Q: How can a small protein cover the greasy side chains of a helical surface while also satisfying the charges and exposed loop backbone around them? The target is mitochondrial Cx9C motif-containing protein 4 from a yeast.

Its sequence is: MSDEINETCKPQACAIQNCLMKNGYNESKCSYYIDELYKCCKKFYESNGSSASSVCCPKFNLLQLKLKQRELGQIDANLIDTKHG

The starting minibinder, 93 residues long, is: MSIKELAEQVAEKLKALVKDKNNKQIKPIIDLLRELREQVTDPEHEKIVEAMLVVLRIQLRIIGPDDLPLDSSNPPFWSQIEYFISYLEKKLV

Structure prediction before any mutation:
Amino acid sequence: MSDEINETCKPQACAIQNCLMKNGYNESKCSYYIDELYKCCKKFYESNGSSASSVCCPKFNLLQLKLKQRELGQIDANLIDTKHG
Amino acid sequence: MSIKELAEQVAEKLKALVKDKNNKQIKPIIDLLRELREQVTDPEHEKIVEAMLVVLRIQLRIIGPDDLPLDSSNPPFWSQIEYFISYLEKKLV
Repeated sequence: MSDEINETCKPQACAIQNCLMKNGYNESKCSYYIDELYKCCKKFYESNGSSASSVCCPKFNLLQLKLKQRELGQIDANLIDTKHG
Repeated sequence: MSIKELAEQVAEKLKALVKDKNNKQIKPIIDLLRELREQVTDPEHEKIVEAMLVVLRIQLRIIGPDDLPLDSSNPPFWSQIEYFISYLEKKLV
């Protein structure tokens, strides 16, 4: 129990949930904010090392997978029901 | 389980989530919500159960299923969780 919980990227995490509320819980309309969270988390790990943690970020290995998927134009299938087109 | 029993269990687990704030708690709640979704027929209830699923599914899929503390000060997430608890208890229980 400590104040050591890392909340880096909290504004970006909050923005995703705000987007869902504003857009009828349509995940595909919130892709921008999901990308912004991943960018923030990438910077977090670059600054703090891959073994660091934030409650707002996926673990390093999962983040790398998500970044690669989004760089290749692939939509995160677990978040939206979108087919390759 | 009945709609009432499922709603009671989801509400109890959401209250535990508010208390314990551990990301690992989310998947069991999603599993119960999927069962509840299959049984509710009122369109209003269907919409709210789907909203609960989206909120929790996004949290789980973005962060992963790890045994990590949740951000205790994510007001949009926690305010929605509190609303869902109230809805379940007043409308489905």

A: All structures and binding effects here come from computation, not measurement. The binder's third helix lies against target I16, L20, Y25, E27 and L37. The following loop reaches target K59, K10 and C14, and the fourth helix meets target Q17, N18 and M21. Each design is compared with the best so far, the baseline.

Q: What's the likely effect of I58T/S73N?

A: A predicted gain in binding. In the third helix, threonine gives up isoleucine's contact with target I16 but still touches L20, and its hydroxyl hydrogen-bonds to target E27. In the loop, N73 rests against target K10 without serine's hydrogen bonds. Threonine may suit this half-polar spot, though neither mutation is isolated. Both enter the baseline.

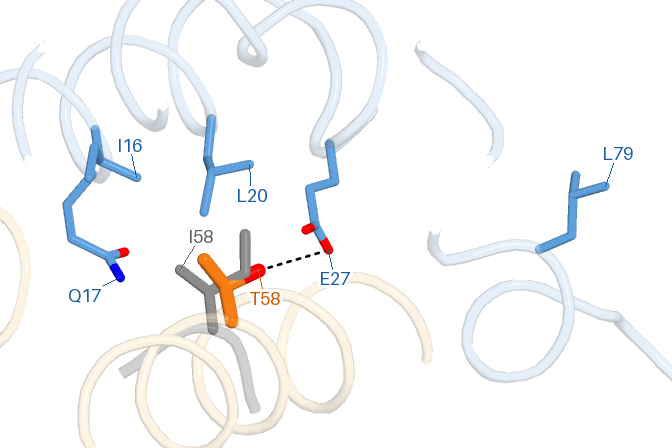
I58T near target I16, L20 and E27, with the old side chain gray, the new one orange and target residues blue. Only one of the repeated predictions is pictured each time, with dashes for its possible hydrogen bonds; the discussion ignores those that don't recur across predictions.

Q: Would D67P/P75E be expected to raise or lower binding?

A: Raise it, most likely, so both are kept. Loop position 67 makes no lasting contact either way, and position 75 in the fourth helix only grazes target C14. Elsewhere, binder R61, I62 and I63 gain contacts with target D76, I34 and C56, respectively. Relocating a rigid proline may help the third helix settle.

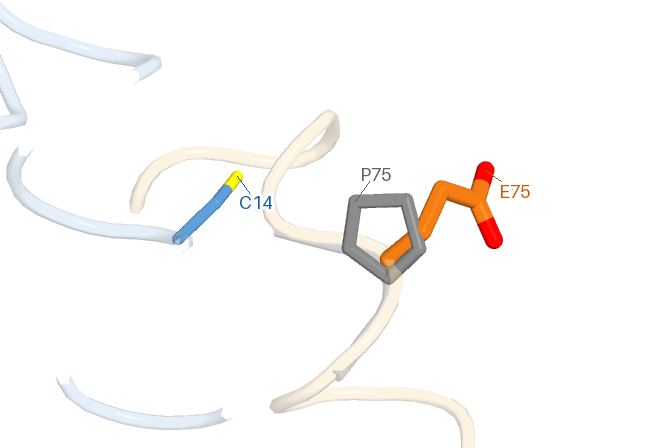
P75E beside target C14.

Q: Which binds more strongly, A51L/F77L or the baseline?

A: The baseline is predicted to, and it stays. Binder A51 sits against target Y25, which the larger leucine hardly reaches, while position 77 touches target Q17 either way. The binder shifts, losing contacts that include T58's hydrogen bond to target E27. Either change in side-chain shape could be responsible.

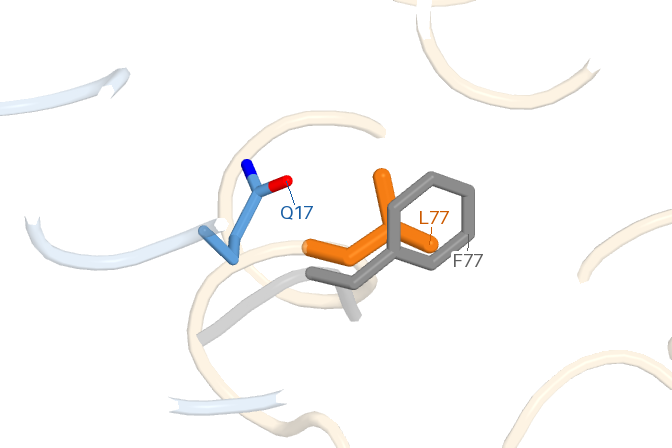
F77L beside target Q17.

Q: Were the binder to carry R61G/I62K/L68Q, how would it fare?

A: Far worse in the prediction, with no reliable bound arrangement. In the baseline, R61 forms a salt bridge with target E27, I62 nestles among target I16, I34 and Y38, and L68 touches target K59. Glycine removes the bridge and can loosen a helix, while lysine brings charge to a greasy patch. Either could plausibly explain the loss.

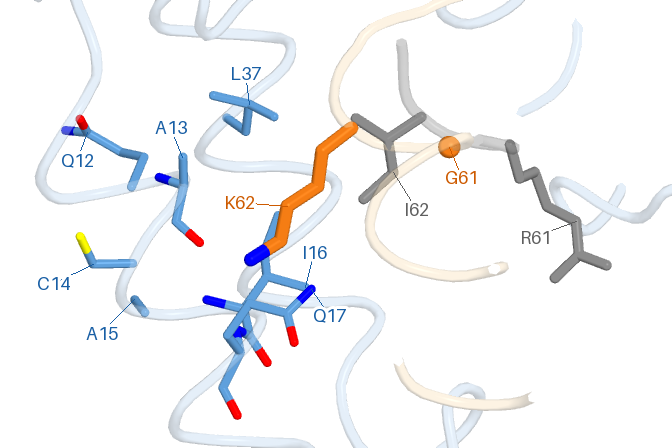
R61G/I62K overlaid on the earlier pose, near target I16, Q17 and L37.

Q: Should R37Y be avoided?

A: Yes, predicted binding drops. Neither arginine nor tyrosine at this second-helix position keeps hold of the target, so the contacts don't explain it.

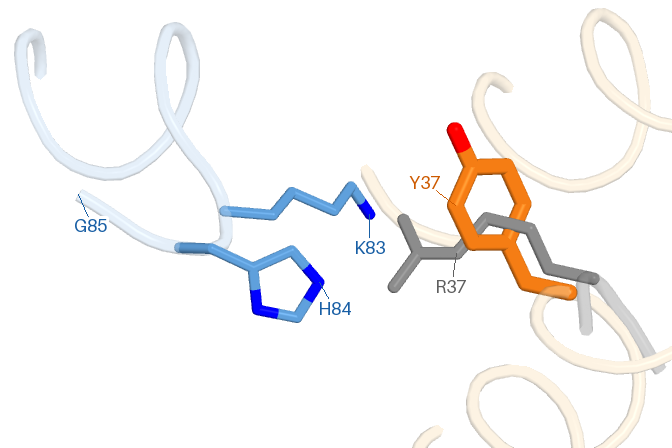
R37Y with target K83, H84 and G85.

Q: What is P69Y/D71H likely to do?

A: No real change is predicted, so the baseline stands. In the loop, Y69 reaches target I5, where proline only brushes target V55. H71 lies against target E7 and V55 instead of V55 and C56. Binder Q80 also loses a hydrogen bond to target Q17, so gains and losses may cancel.

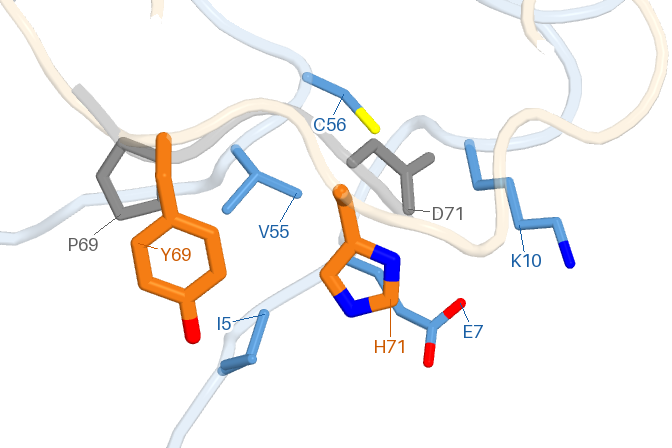
P69Y/D71H among target I5, E7, V55 and C56.

Q: Would R61E/I62S raise or lower binding?

A: Lower it sharply, by prediction, leaving no dependable placement. Glutamate puts a negative charge where arginine pairs with target E27, and small, polar serine cannot replace isoleucine against target I16, I34 and Y38. Both look harmful, but their shares can't be separated.

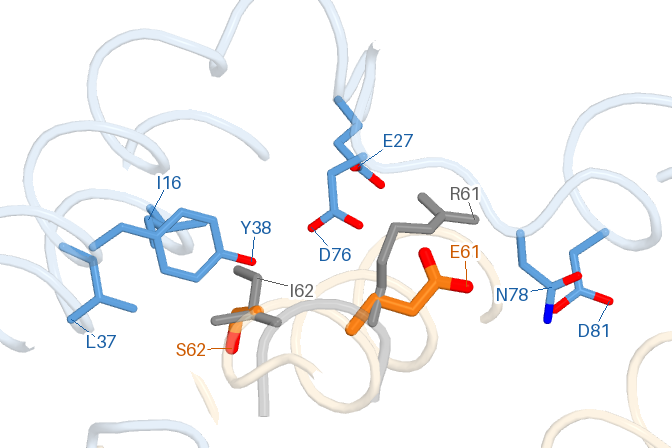
R61E/I62S overlaid on the earlier pose, near target I16, E27, Y38 and D76.

Q: How does S72P rank against the baseline?

A: The variant is predicted to bind much more strongly, and it becomes the baseline. Serine at this loop position has no stable partner, whereas the proline ring rests on target I5. Binder V55 and I63 also pick up target Q17 and P58, respectively. Proline may both supply a nonpolar surface and hold the loop in a useful shape.

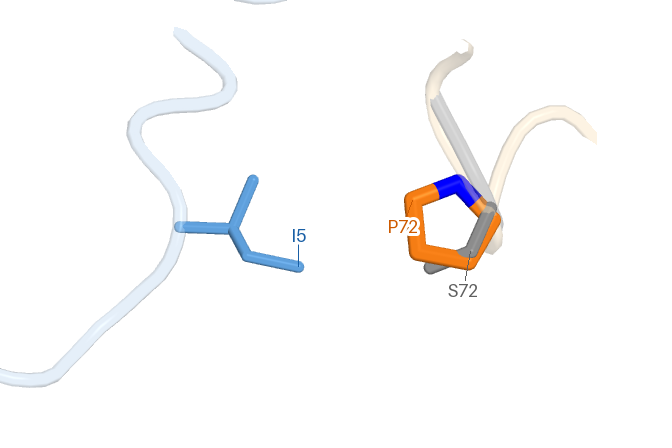
S72P beside target I5.

Q: How would a binder carrying I63Q/L68K/Q80T fare?

A: Better, the prediction says, and all three carry forward. Binder I63 against target C57 and P58, and L68 against target K59, give way to polar residues that hydrogen-bond to the target's backbone: Q63 at C56 and K68 at C57. In the fourth helix, T80 bonds to target Q17, replacing glutamine's contacts with target M21 and Y25. The target loop's exposed backbone may favor polar partners, though no single mutation can claim the gain.

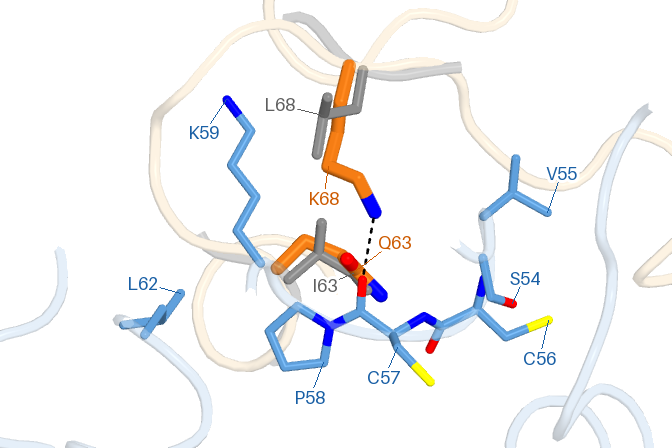
I63Q/L68K along target C56, C57, P58 and K59.

Q: Is Q25H/D71S something to avoid?

A: Not necessarily; it's predicted to be neutral, and it isn't kept. Binder position 25, in the second helix, stays out of the interface. S71 replaces aspartate's like-charge approach to target E7 with a hydrogen bond but loses contact with target C56. That tidier chemistry brings no evident benefit.

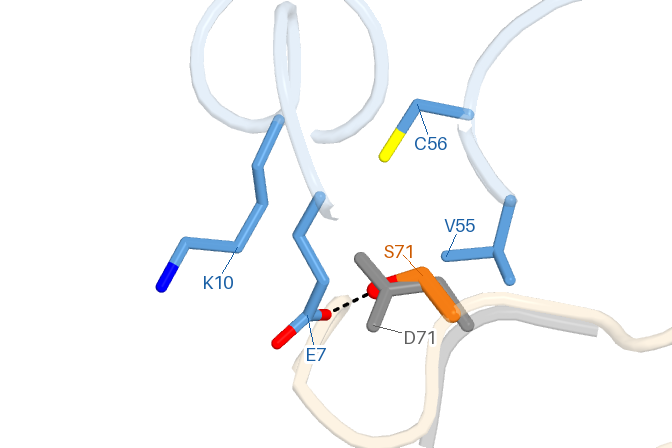
D71S near target E7, V55 and C56.

Q: What's the likely effect of I62Y?

A: A large predicted loss, with no convincing complex. In the baseline, binder I62 fits among target I16, I34 and L37. Tyrosine's broad ring and hydroxyl probably don't fit that nonpolar pocket, and here the mutation acts alone.

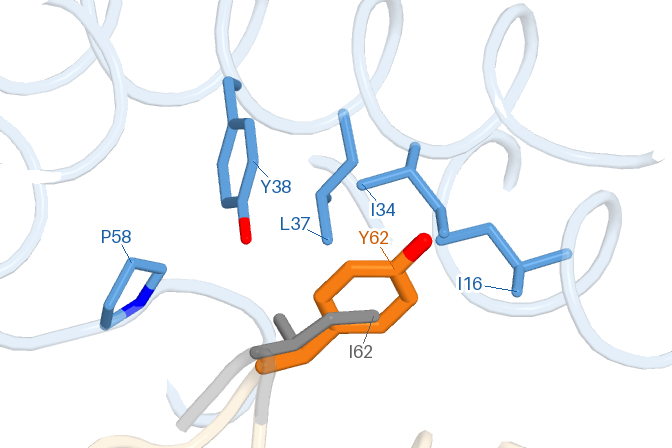
I62Y overlaid on the earlier pose, among target I16, I34, L37 and Y38.

Q: Would you expect D66S/P67R/N74K to raise or lower binding?

A: A steep fall is expected, and the binder finds no trustworthy position. In the baseline loop, D66 forms a salt bridge with target K59, P67 skims that lysine, and N74 touches target C14. Removing the acid and adding an arginine next door may turn attraction into repulsion, and N74K may contribute too.

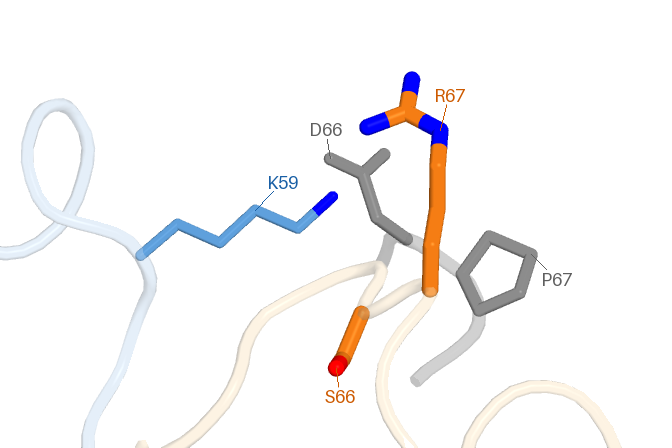
D66S/P67R overlaid on the earlier pose, beside target K59.

Q: Between I62L/D66V/P76Y and the baseline, which binds more strongly?

A: The baseline, by a wide predicted margin; the variant's placement is uncertain. Leucine branches differently from the isoleucine in the pocket, valine cannot pair with target K59, and tyrosine replaces a compact proline lying against target C14, Q17 and N18. With three positions changed together, leucine's own effect remains unknown.

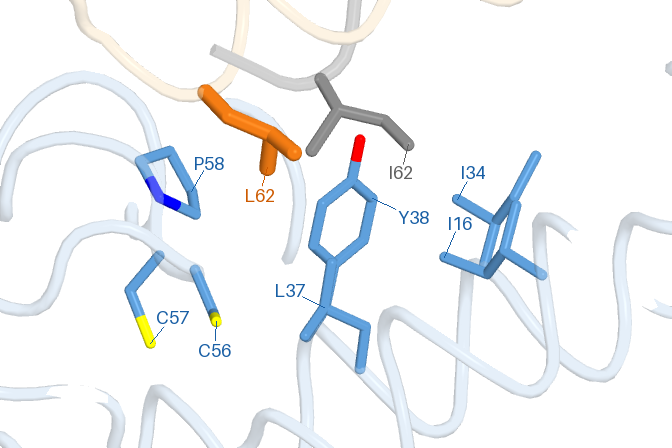
I62L among target I16, I34, L37 and Y38.

Q: Were the binder to carry R57I/I62P, how would it compare?

A: It is modelled as far worse, without a credible bound position. Binder R57 has no persistent contact in the baseline, so suspicion falls on I62P. Proline could distort the third helix and leave target I16, I34 and L37 poorly covered.

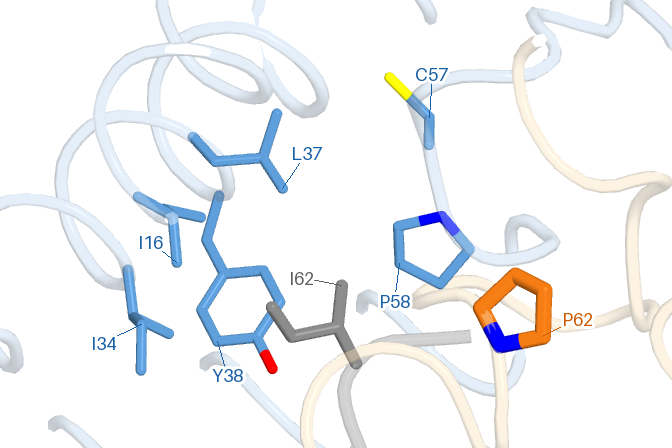
I62P overlaid on the earlier pose, near target I16, I34 and L37.

Q: Should R34L/N74L be avoided?

A: Yes, computed binding drops a long way. Position 34 in the binder's second helix loses only a faint touch on target H84. L74 retains asparagine's contact with target C14 and adds A13, while binder K68 gains hydrogen bonds to the backbone of target S54 and V55. These contacts don't account for the loss.

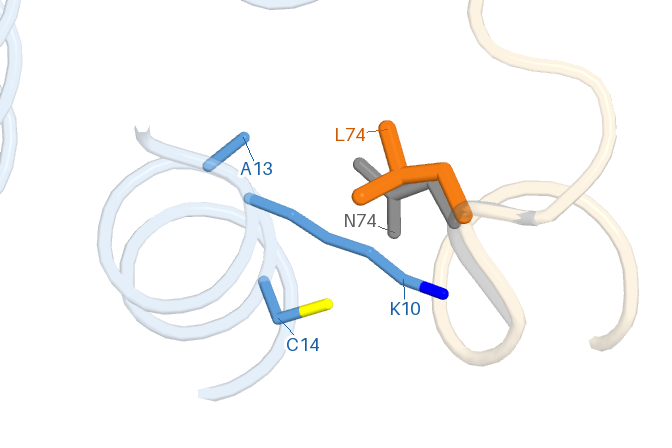
N74L near target K10, A13 and C14.

Q: What would R57S/N73W probably do?

A: Weaken predicted binding, so the baseline holds. S57 just brushes target T82, where arginine has no regular partner. W73 keeps the contact with target E7 and the backbone hydrogen bond with K10, but loses asparagine's hydrogen bond to E7 and its packing against K10. That lost fit may be the cause.

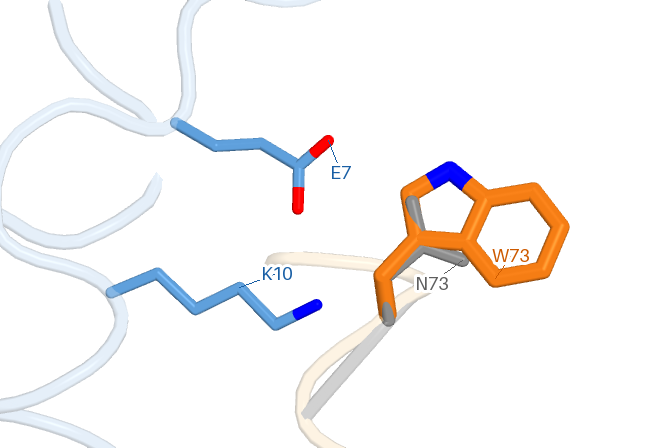
N73W beside target E7 and K10.

Q: Which design comes out best overall?

A: The one carrying I58T/I63Q/D67P/L68K/S72P/S73N/P75E/Q80T. It is predicted to bind far better than the start, with a confidently modelled interface.

Its sequence is: MSIKELAEQVAEKLKALVKDKNNKQIKPIIDLLRELREQVTDPEHEKIVEAMLVVLRTQLRIQGPDPKPLDPNNEPFWSTIEYFISYLEKKLV

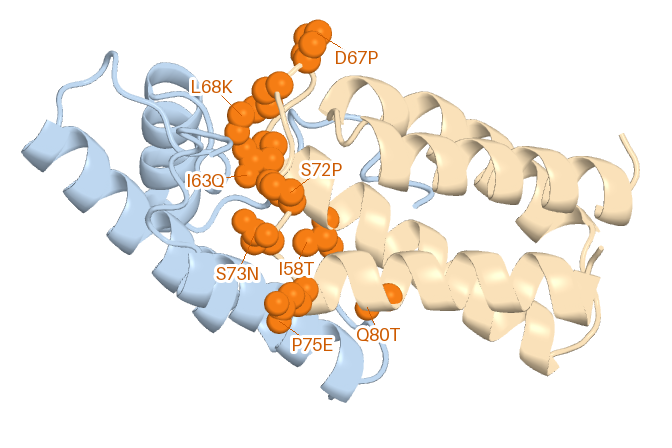
The final complex, with the target pale blue, the binder pale orange and side chains that differ from the start as orange spheres.

Q: So what does this target want from a binder?

A: The predictions favor a nonpolar center with polar partners around it. In the third helix, that means isoleucine at 62 against target I16, I34 and L37, compact A51, V54 and V55 against target Y25, and T58 and R61 offering a hydroxyl and a positive charge to target E27.

Further along, they favor hydrogen-bonding Q63 and K68 for the target's loop backbone, acidic D66 for target K59, and proline at 72 against target I5, the clearest single gain. Modest polar residues fit at 73 and 74, while P76, F77 and T80 surround target Q17. Many of these preferences rest on grouped mutations or on contacts alone.

They argue most against replacing I62: every design that does so fares far worse, although only tyrosine is tested alone. Designs that remove the salt bridges at binder positions 61 or 66, or introduce leucine at 51, tryptophan at 73, or lysine or leucine at 74, also lose predicted binding, always alongside other mutations. Extra contacts alone are no assurance of a better design.